# A nanobody against a MerR-type helix-turn-helix protein

A binder at this site had to cover leucines, valines and phenylalanines while also satisfying the serines, charged side chains and loop backbone beside them. The target was an HTH merR-type domain-containing protein from Microbacteriaceae, possibly a single domain of it. All structures and outcomes here were computed predictions, with no experimental check.

Target sequence: MRIGEVSRRSGVSARSLRYYEQLGLISSERESNGYRRYDDVAVERAIVIQLLFGMDFPREIVTSVLACTGDAPAEAHDALAEQLTRVREDLSARIATLTATRRSIDEFLAERAA

Starting nanobody: QVQLQESGGGLVQAGGSLRLSCAASGTDVSLNTTGWYRQAPGKEREFVATIYSSGSTNYADSVKGRFTISRDNAKNTVYLQMNSLKPEDTAVYYCAVTRLSKRSFFDYTRYWGQGTQVTVSS

Residues were numbered sequentially along each chain, not by an antibody scheme. Each candidate was made from the running best and compared with it.

## The CDRs along the target's helices

The first candidate changed threonine 33 to tryptophan and leucine 100 to tryptophan, and its predicted affinity decreased. In CDR1, Thr33 had grazed the target's Leu51, while Leu100 in CDR3 had packed against target Leu51 and Leu52. The variant had no reliable placement, perhaps because two large rings crowded that spot.

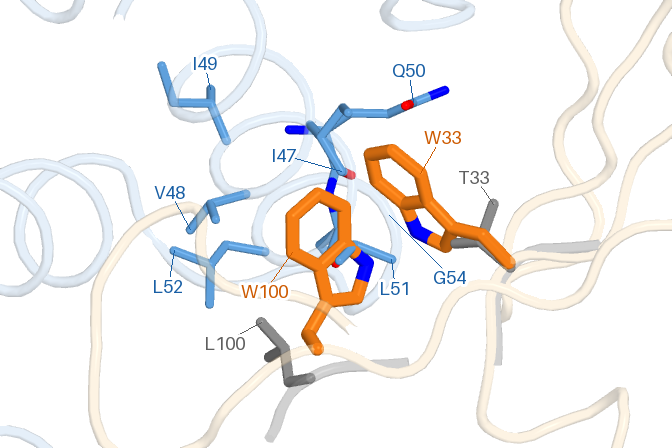
Tryptophans 33 and 100 on the earlier pose near target Leu51 and Leu52, with old side chains gray, new ones orange and target residues blue. Throughout, dashed lines are the polar contacts of just the one model drawn; the text goes by what most predictions agree on, which may be fewer bonds.

The modeled complex suggested that changing serine 53 to arginine and phenylalanine 106 to leucine tightened binding. In CDR2, Arg53 gave up serine's hydrogen bond to the backbone of target Gly54 and only brushed Gly54 and Met55. In CDR3, Leu106 kept target Val65 and exchanged Cys68 and Thr69 for Leu66. The binder's Phe105 and Tyr108 also gained target Leu52 and Leu51, respectively, so CDR3 may have settled more snugly. Neither change could be credited alone, and both were carried forward.

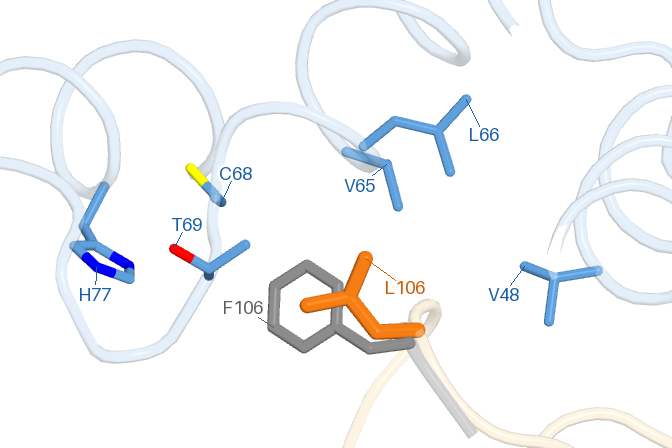
Phenylalanine 106 to leucine, with target Val65, Leu66, Cys68 and Thr69.

Changing arginine 53 to leucine likely disfavored complex formation. Both side chains only skimmed target Gly54 and Met55, which explained little. Elsewhere, the binder's Glu46 replaced Phe47 against target Arg8, and its Asn58 lost target Ser13. Arg53 stayed.

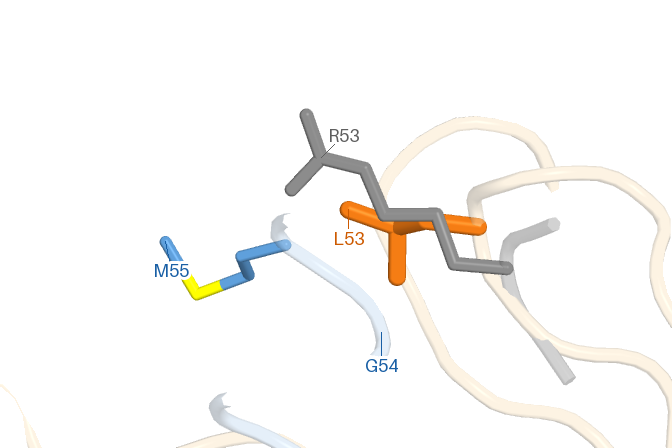
Arginine 53 to leucine, beside target Gly54 and Met55.

Changing tyrosine 52 to isoleucine and tyrosine 108 to aspartate in the running best shifted predicted binding very unfavorably. Tyr52 had hydrogen-bonded to the target's Gly11 backbone and rested on Gln50. Tyr108 had hydrogen-bonded to target Glu44 and covered Glu44, Ile47 and Leu51. No dependable complex emerged. Aspartate plausibly removed that cover and repelled the glutamate, though Ile52 could have contributed.

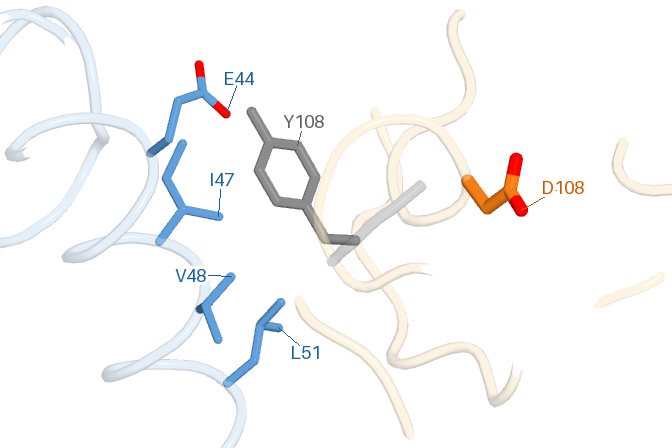
Tyrosine 108 to aspartate on the earlier pose, with target Glu44, Ile47 and Leu51.

Versus the running best, a change of arginine 99 to tyrosine was predicted to bind about equally well. Either CDR3 residue made only glancing contact with target Leu51, so the charge seemed to matter little. Arg99 was retained.

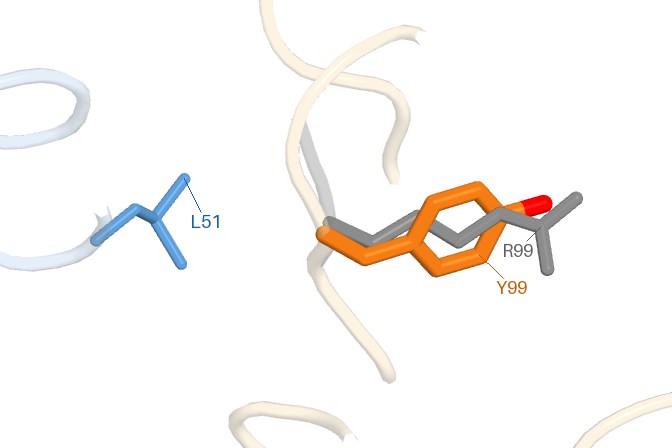
Arginine 99 to tyrosine, near target Leu51.

For threonine 33 to asparagine, the model expected binding to rise. Asn33 preserved threonine's hydrogen bond to target Gln50 and added packing on Leu51. Its slightly longer polar side chain apparently reached both, and this candidate became the running best.

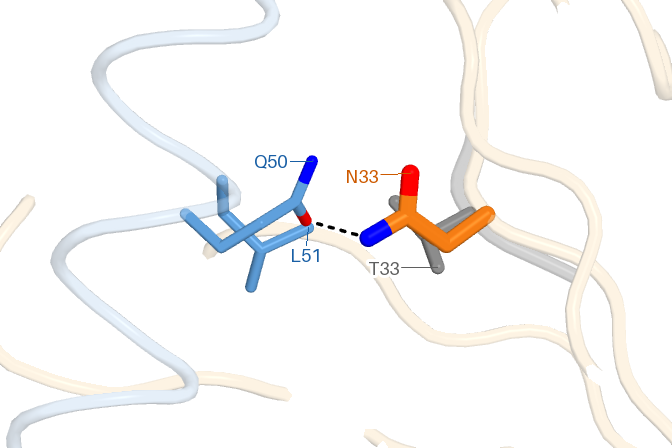
Threonine 33 to asparagine, with target Gln50 and Leu51.

## CDR2 and the target's Gly11 and Gly54 loops

With asparagine 58 changed to aspartate and phenylalanine 105 to leucine, predicted affinity decreased sharply. In CDR2, Asn58 had hydrogen-bonded to the target's Gly11 backbone and lain against Ser13. Phe105 had filled a hydrophobic patch of target Leu52, Phe57, Val65 and Leu84. Both anchors were altered at once, and the variant found no convincing position.

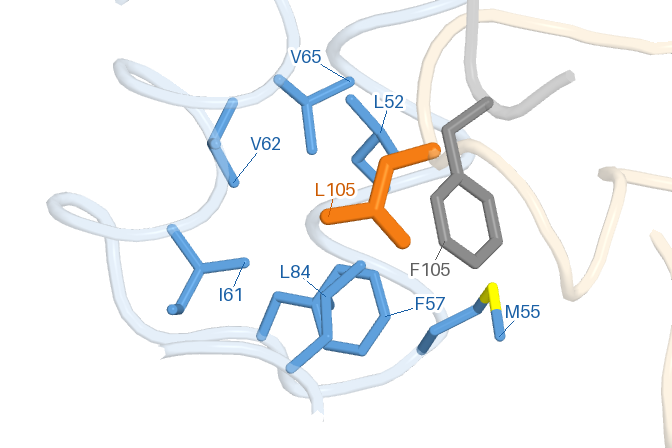
Phenylalanine 105 to leucine on the earlier pose, among target Leu52, Phe57, Val65 and Leu84.

The modeled complex suggested that asparagine 58 to aspartate alone greatly loosened binding. Again the placement was uncertain, so Leu105 was not needed to explain the preceding loss. Aspartate lacks asparagine's amide hydrogens and, in this setting, probably could not replace the bond to target Gly11.

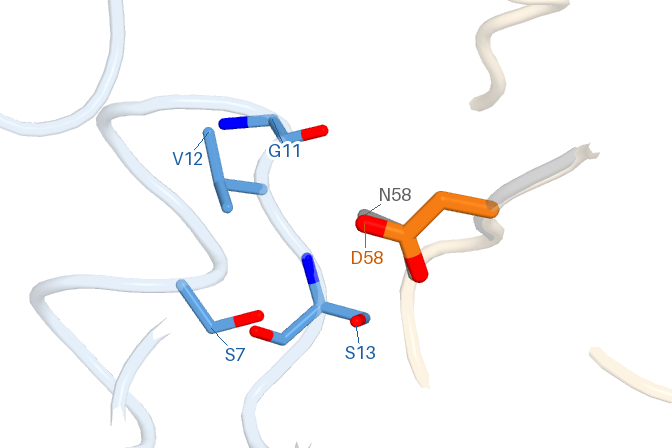
Asparagine 58 to aspartate on the earlier pose, near target Gly11 and Ser13.

Changing tyrosine 52 to threonine together with asparagine 58 to aspartate likely favored complex formation strongly. Both positions surrendered their bonds to target Gly11, while Thr52 still packed on Gln50. Asp58 now hydrogen-bonded to the backbone of target Ser13 and to the side chains of Ser13 and Ser16, donors well suited to a carboxylate. The framework's Tyr37 gained target Gly11, and Phe47 gained Val12 and Ser13. In exchange, the binder's Asn33 lost its bond to target Gln50, and Leu100 left Leu52 and Met55.

Removing the bulky tyrosine may have let the nanobody shift until the aspartate found partners. Thr52 was never tested alone, and the pair entered the running best.

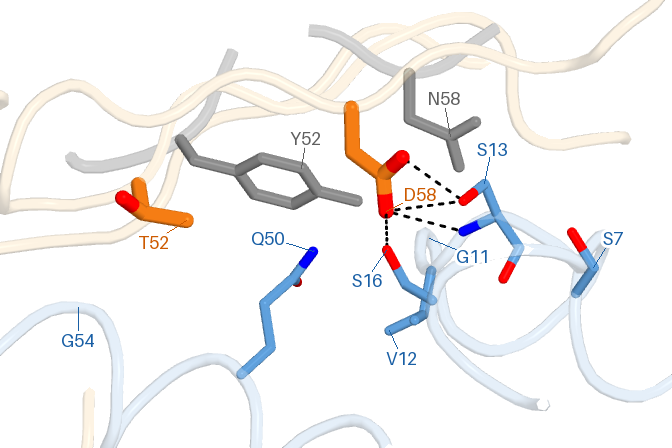
Tyrosine 52 to threonine and asparagine 58 to aspartate, with target Gly11, Ser13, Ser16 and Gln50.

Changing threonine 52 to asparagine and phenylalanine 105 to isoleucine moved predicted binding far below the running best. Asn52 lay on target Gly54 instead of Gln50, and Ile105 kept only Val65 of the hydrophobic patch. The binder's Thr50 and Ser54 also lost backbone bonds to target Gly11 and Gly54, respectively. With both loops disturbed, either change could have been responsible.

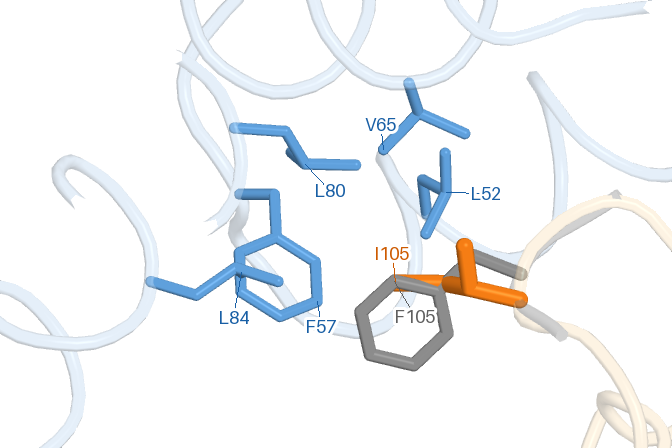
Phenylalanine 105 to isoleucine, with target Leu52, Phe57, Val65 and Leu84.

Versus the running best, a candidate changing threonine 50 to serine and serine 54 to arginine was predicted to bind far worse. Ser50 lost threonine's hydrogen bond to target Gly11. Arg54 formed a salt bridge with target Asp56 but lost the backbone-to-backbone bond with Gly54, and the binder's Phe47 left target Val12. An exposed ion pair apparently could not repay those losses.

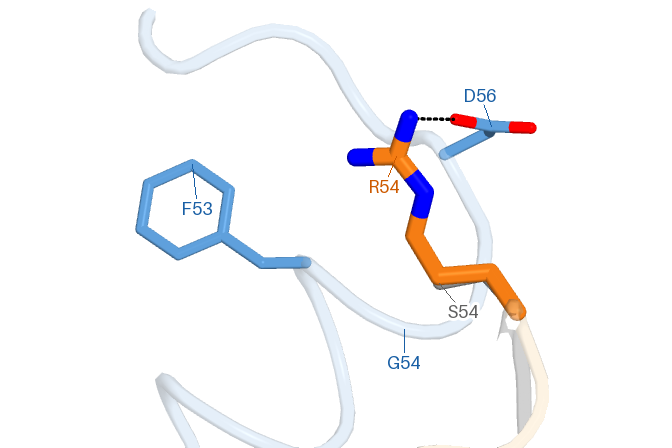
Serine 54 to arginine, with target Gly54 and Asp56.

## CDR3 and the surface around target Val65

For leucine 106 to phenylalanine, the model expected binding to hold. The ring kept target Val65 and traded Leu66 for Cys68 and Thr69, seemingly an even exchange. This hinted that Arg53 had mattered in the earlier paired gain, although the background had since changed. Leu106 remained.

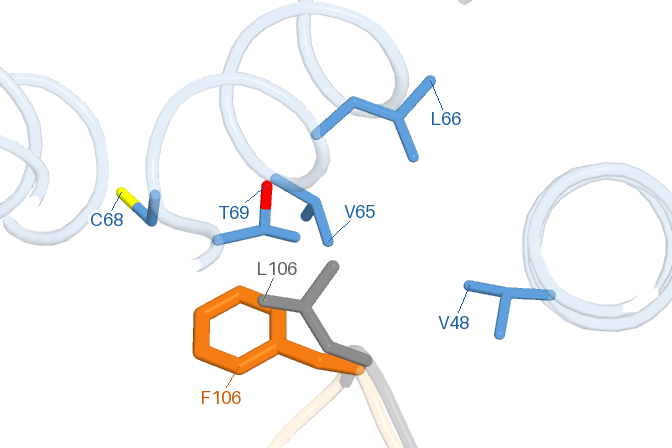
Leucine 106 to phenylalanine, with target Val65, Leu66, Cys68 and Thr69.

Predicted affinity decreased on changing asparagine 33 to threonine and aspartate 107 to glycine. Thr33 merely grazed target Leu51, where asparagine had packed, and the binder's Tyr108 lost Leu51 too. Position 107 had no lasting target contact either way, though glycine may have loosened CDR3. The result fitted the earlier preference for Asn33 without isolating it.

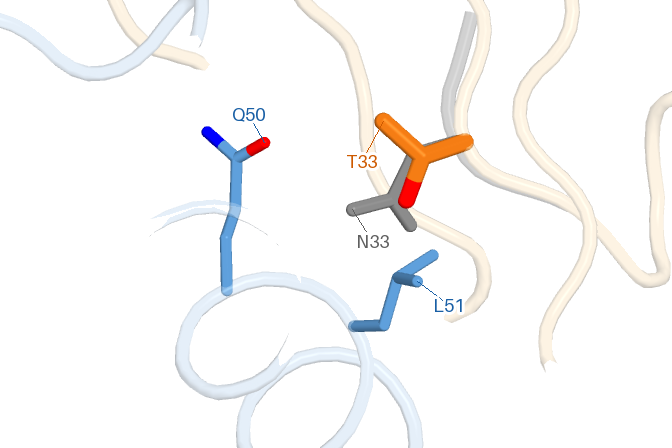
Asparagine 33 to threonine, with target Gln50 and Leu51.

The modeled complex suggested that changing phenylalanine 105 to tryptophan and leucine 106 to tyrosine left binding essentially unchanged. Trp105 covered the same patch as phenylalanine, while Tyr106 moved from target Val65 and Leu66 to Cys68 and Thr69. There appeared to be room for larger rings but no net reward, and neither was kept.

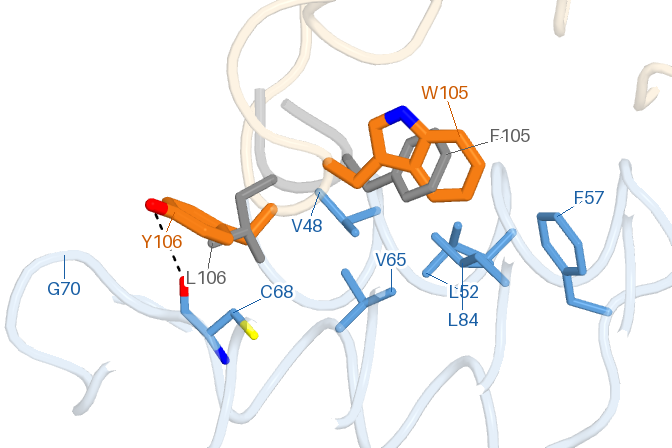
Phenylalanine 105 to tryptophan and leucine 106 to tyrosine, with target Leu52, Phe57, Val65, Cys68 and Leu84.

Changing phenylalanine 105 to asparagine and tyrosine 108 to phenylalanine likely disfavored complex formation heavily. Small, polar Asn105 made no stable contact with the hydrophobic patch. Phe108 still packed on target Glu44 and Ile47, but lost Leu51 and, lacking a hydroxyl, the bond to Glu44. Both losses plausibly counted.

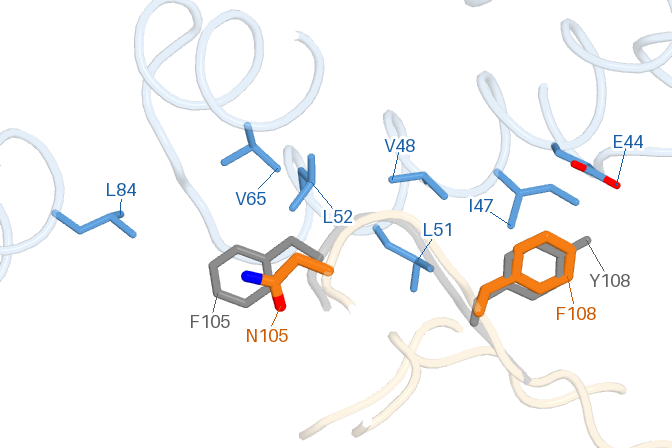
Phenylalanine 105 to asparagine and tyrosine 108 to phenylalanine, with target Glu44, Ile47, Leu51, Leu52 and Val65.

Changing threonine 50 to serine and leucine 106 to tryptophan in the running best shifted predicted binding unfavorably. Trp106 left target Leu66 and spread over Val65, Cys68, Thr69 and His77, while Ser50 again missed the bond to target Gly11. Since both Ser50 candidates fared worse, threonine's methyl group may have oriented its hydroxyl, though serine was never tried alone.

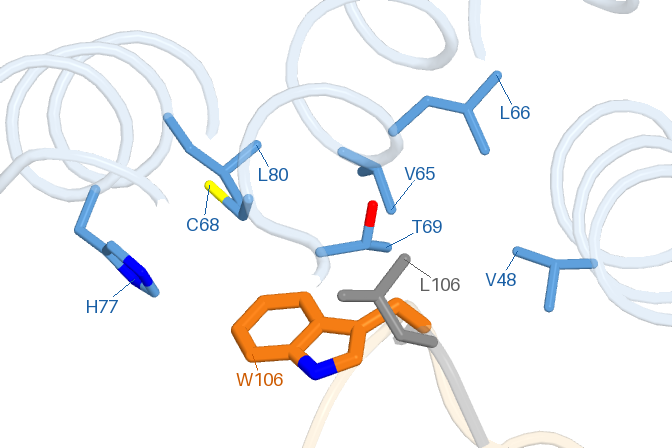
Leucine 106 to tryptophan, with target Val65, Leu66, Cys68, Thr69 and His77.

Versus the running best, a change of phenylalanine 105 to methionine was predicted to bind about as well. Met105 held target Phe57 and Val65 but not Leu52 or Leu84. The binder's Leu100 picked up target Leu52, perhaps compensating, although other contacts were lost. A ring thus seemed dispensable, but Phe105 stayed.

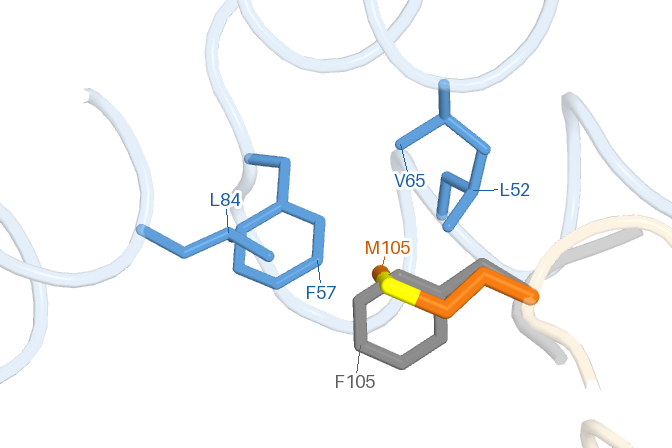
Phenylalanine 105 to methionine, with target Leu52, Phe57, Val65 and Leu84.

## The resulting interface

The best design overall carried Asn33, Thr52, Arg53, Asp58 and Leu106. It had a confidently modeled interface and was predicted to bind far better than the start.

Final nanobody: QVQLQESGGGLVQAGGSLRLSCAASGTDVSLNNTGWYRQAPGKEREFVATITRSGSTDYADSVKGRFTISRDNAKNTVYLQMNSLKPEDTAVYYCAVTRLSKRSFLDYTRYWGQGTQVTVSS

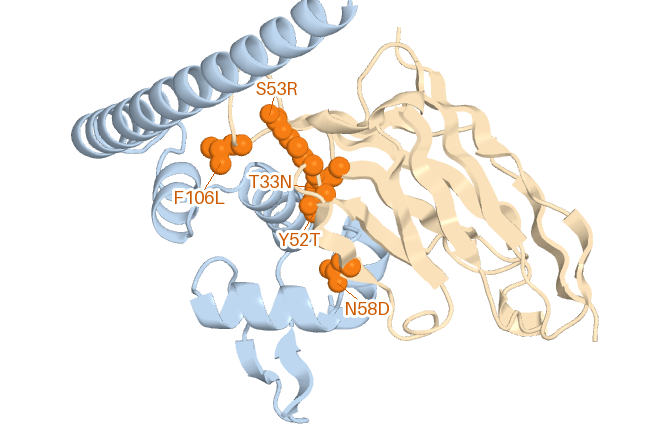
The final complex, with the target pale blue, the binder pale orange and side chains differing from the start as orange spheres.

On the target's hydrophobic side, the predictions favored a large nonpolar residue at binder position 105, whether phenylalanine, methionine or tryptophan, with leucine or phenylalanine at 106. They favored Tyr108 for both packing and hydrogen bonding at target Glu44, and Asn33 and Leu100 against target Leu51.

On the polar side, they favored Thr50 and Ser54 for bonds to the target's backbone, and Asp58 facing target Ser13 and Ser16, provided Thr52 accompanied it. Arginine was preferred over leucine at binder position 53, for unclear reasons.

The predictions argued most directly against combining Asp58 with Tyr52. Paired changes also cautioned against tryptophans at both 33 and 100, a small polar residue at 105, an acid at 108, and giving up backbone hydrogen bonds for a salt bridge.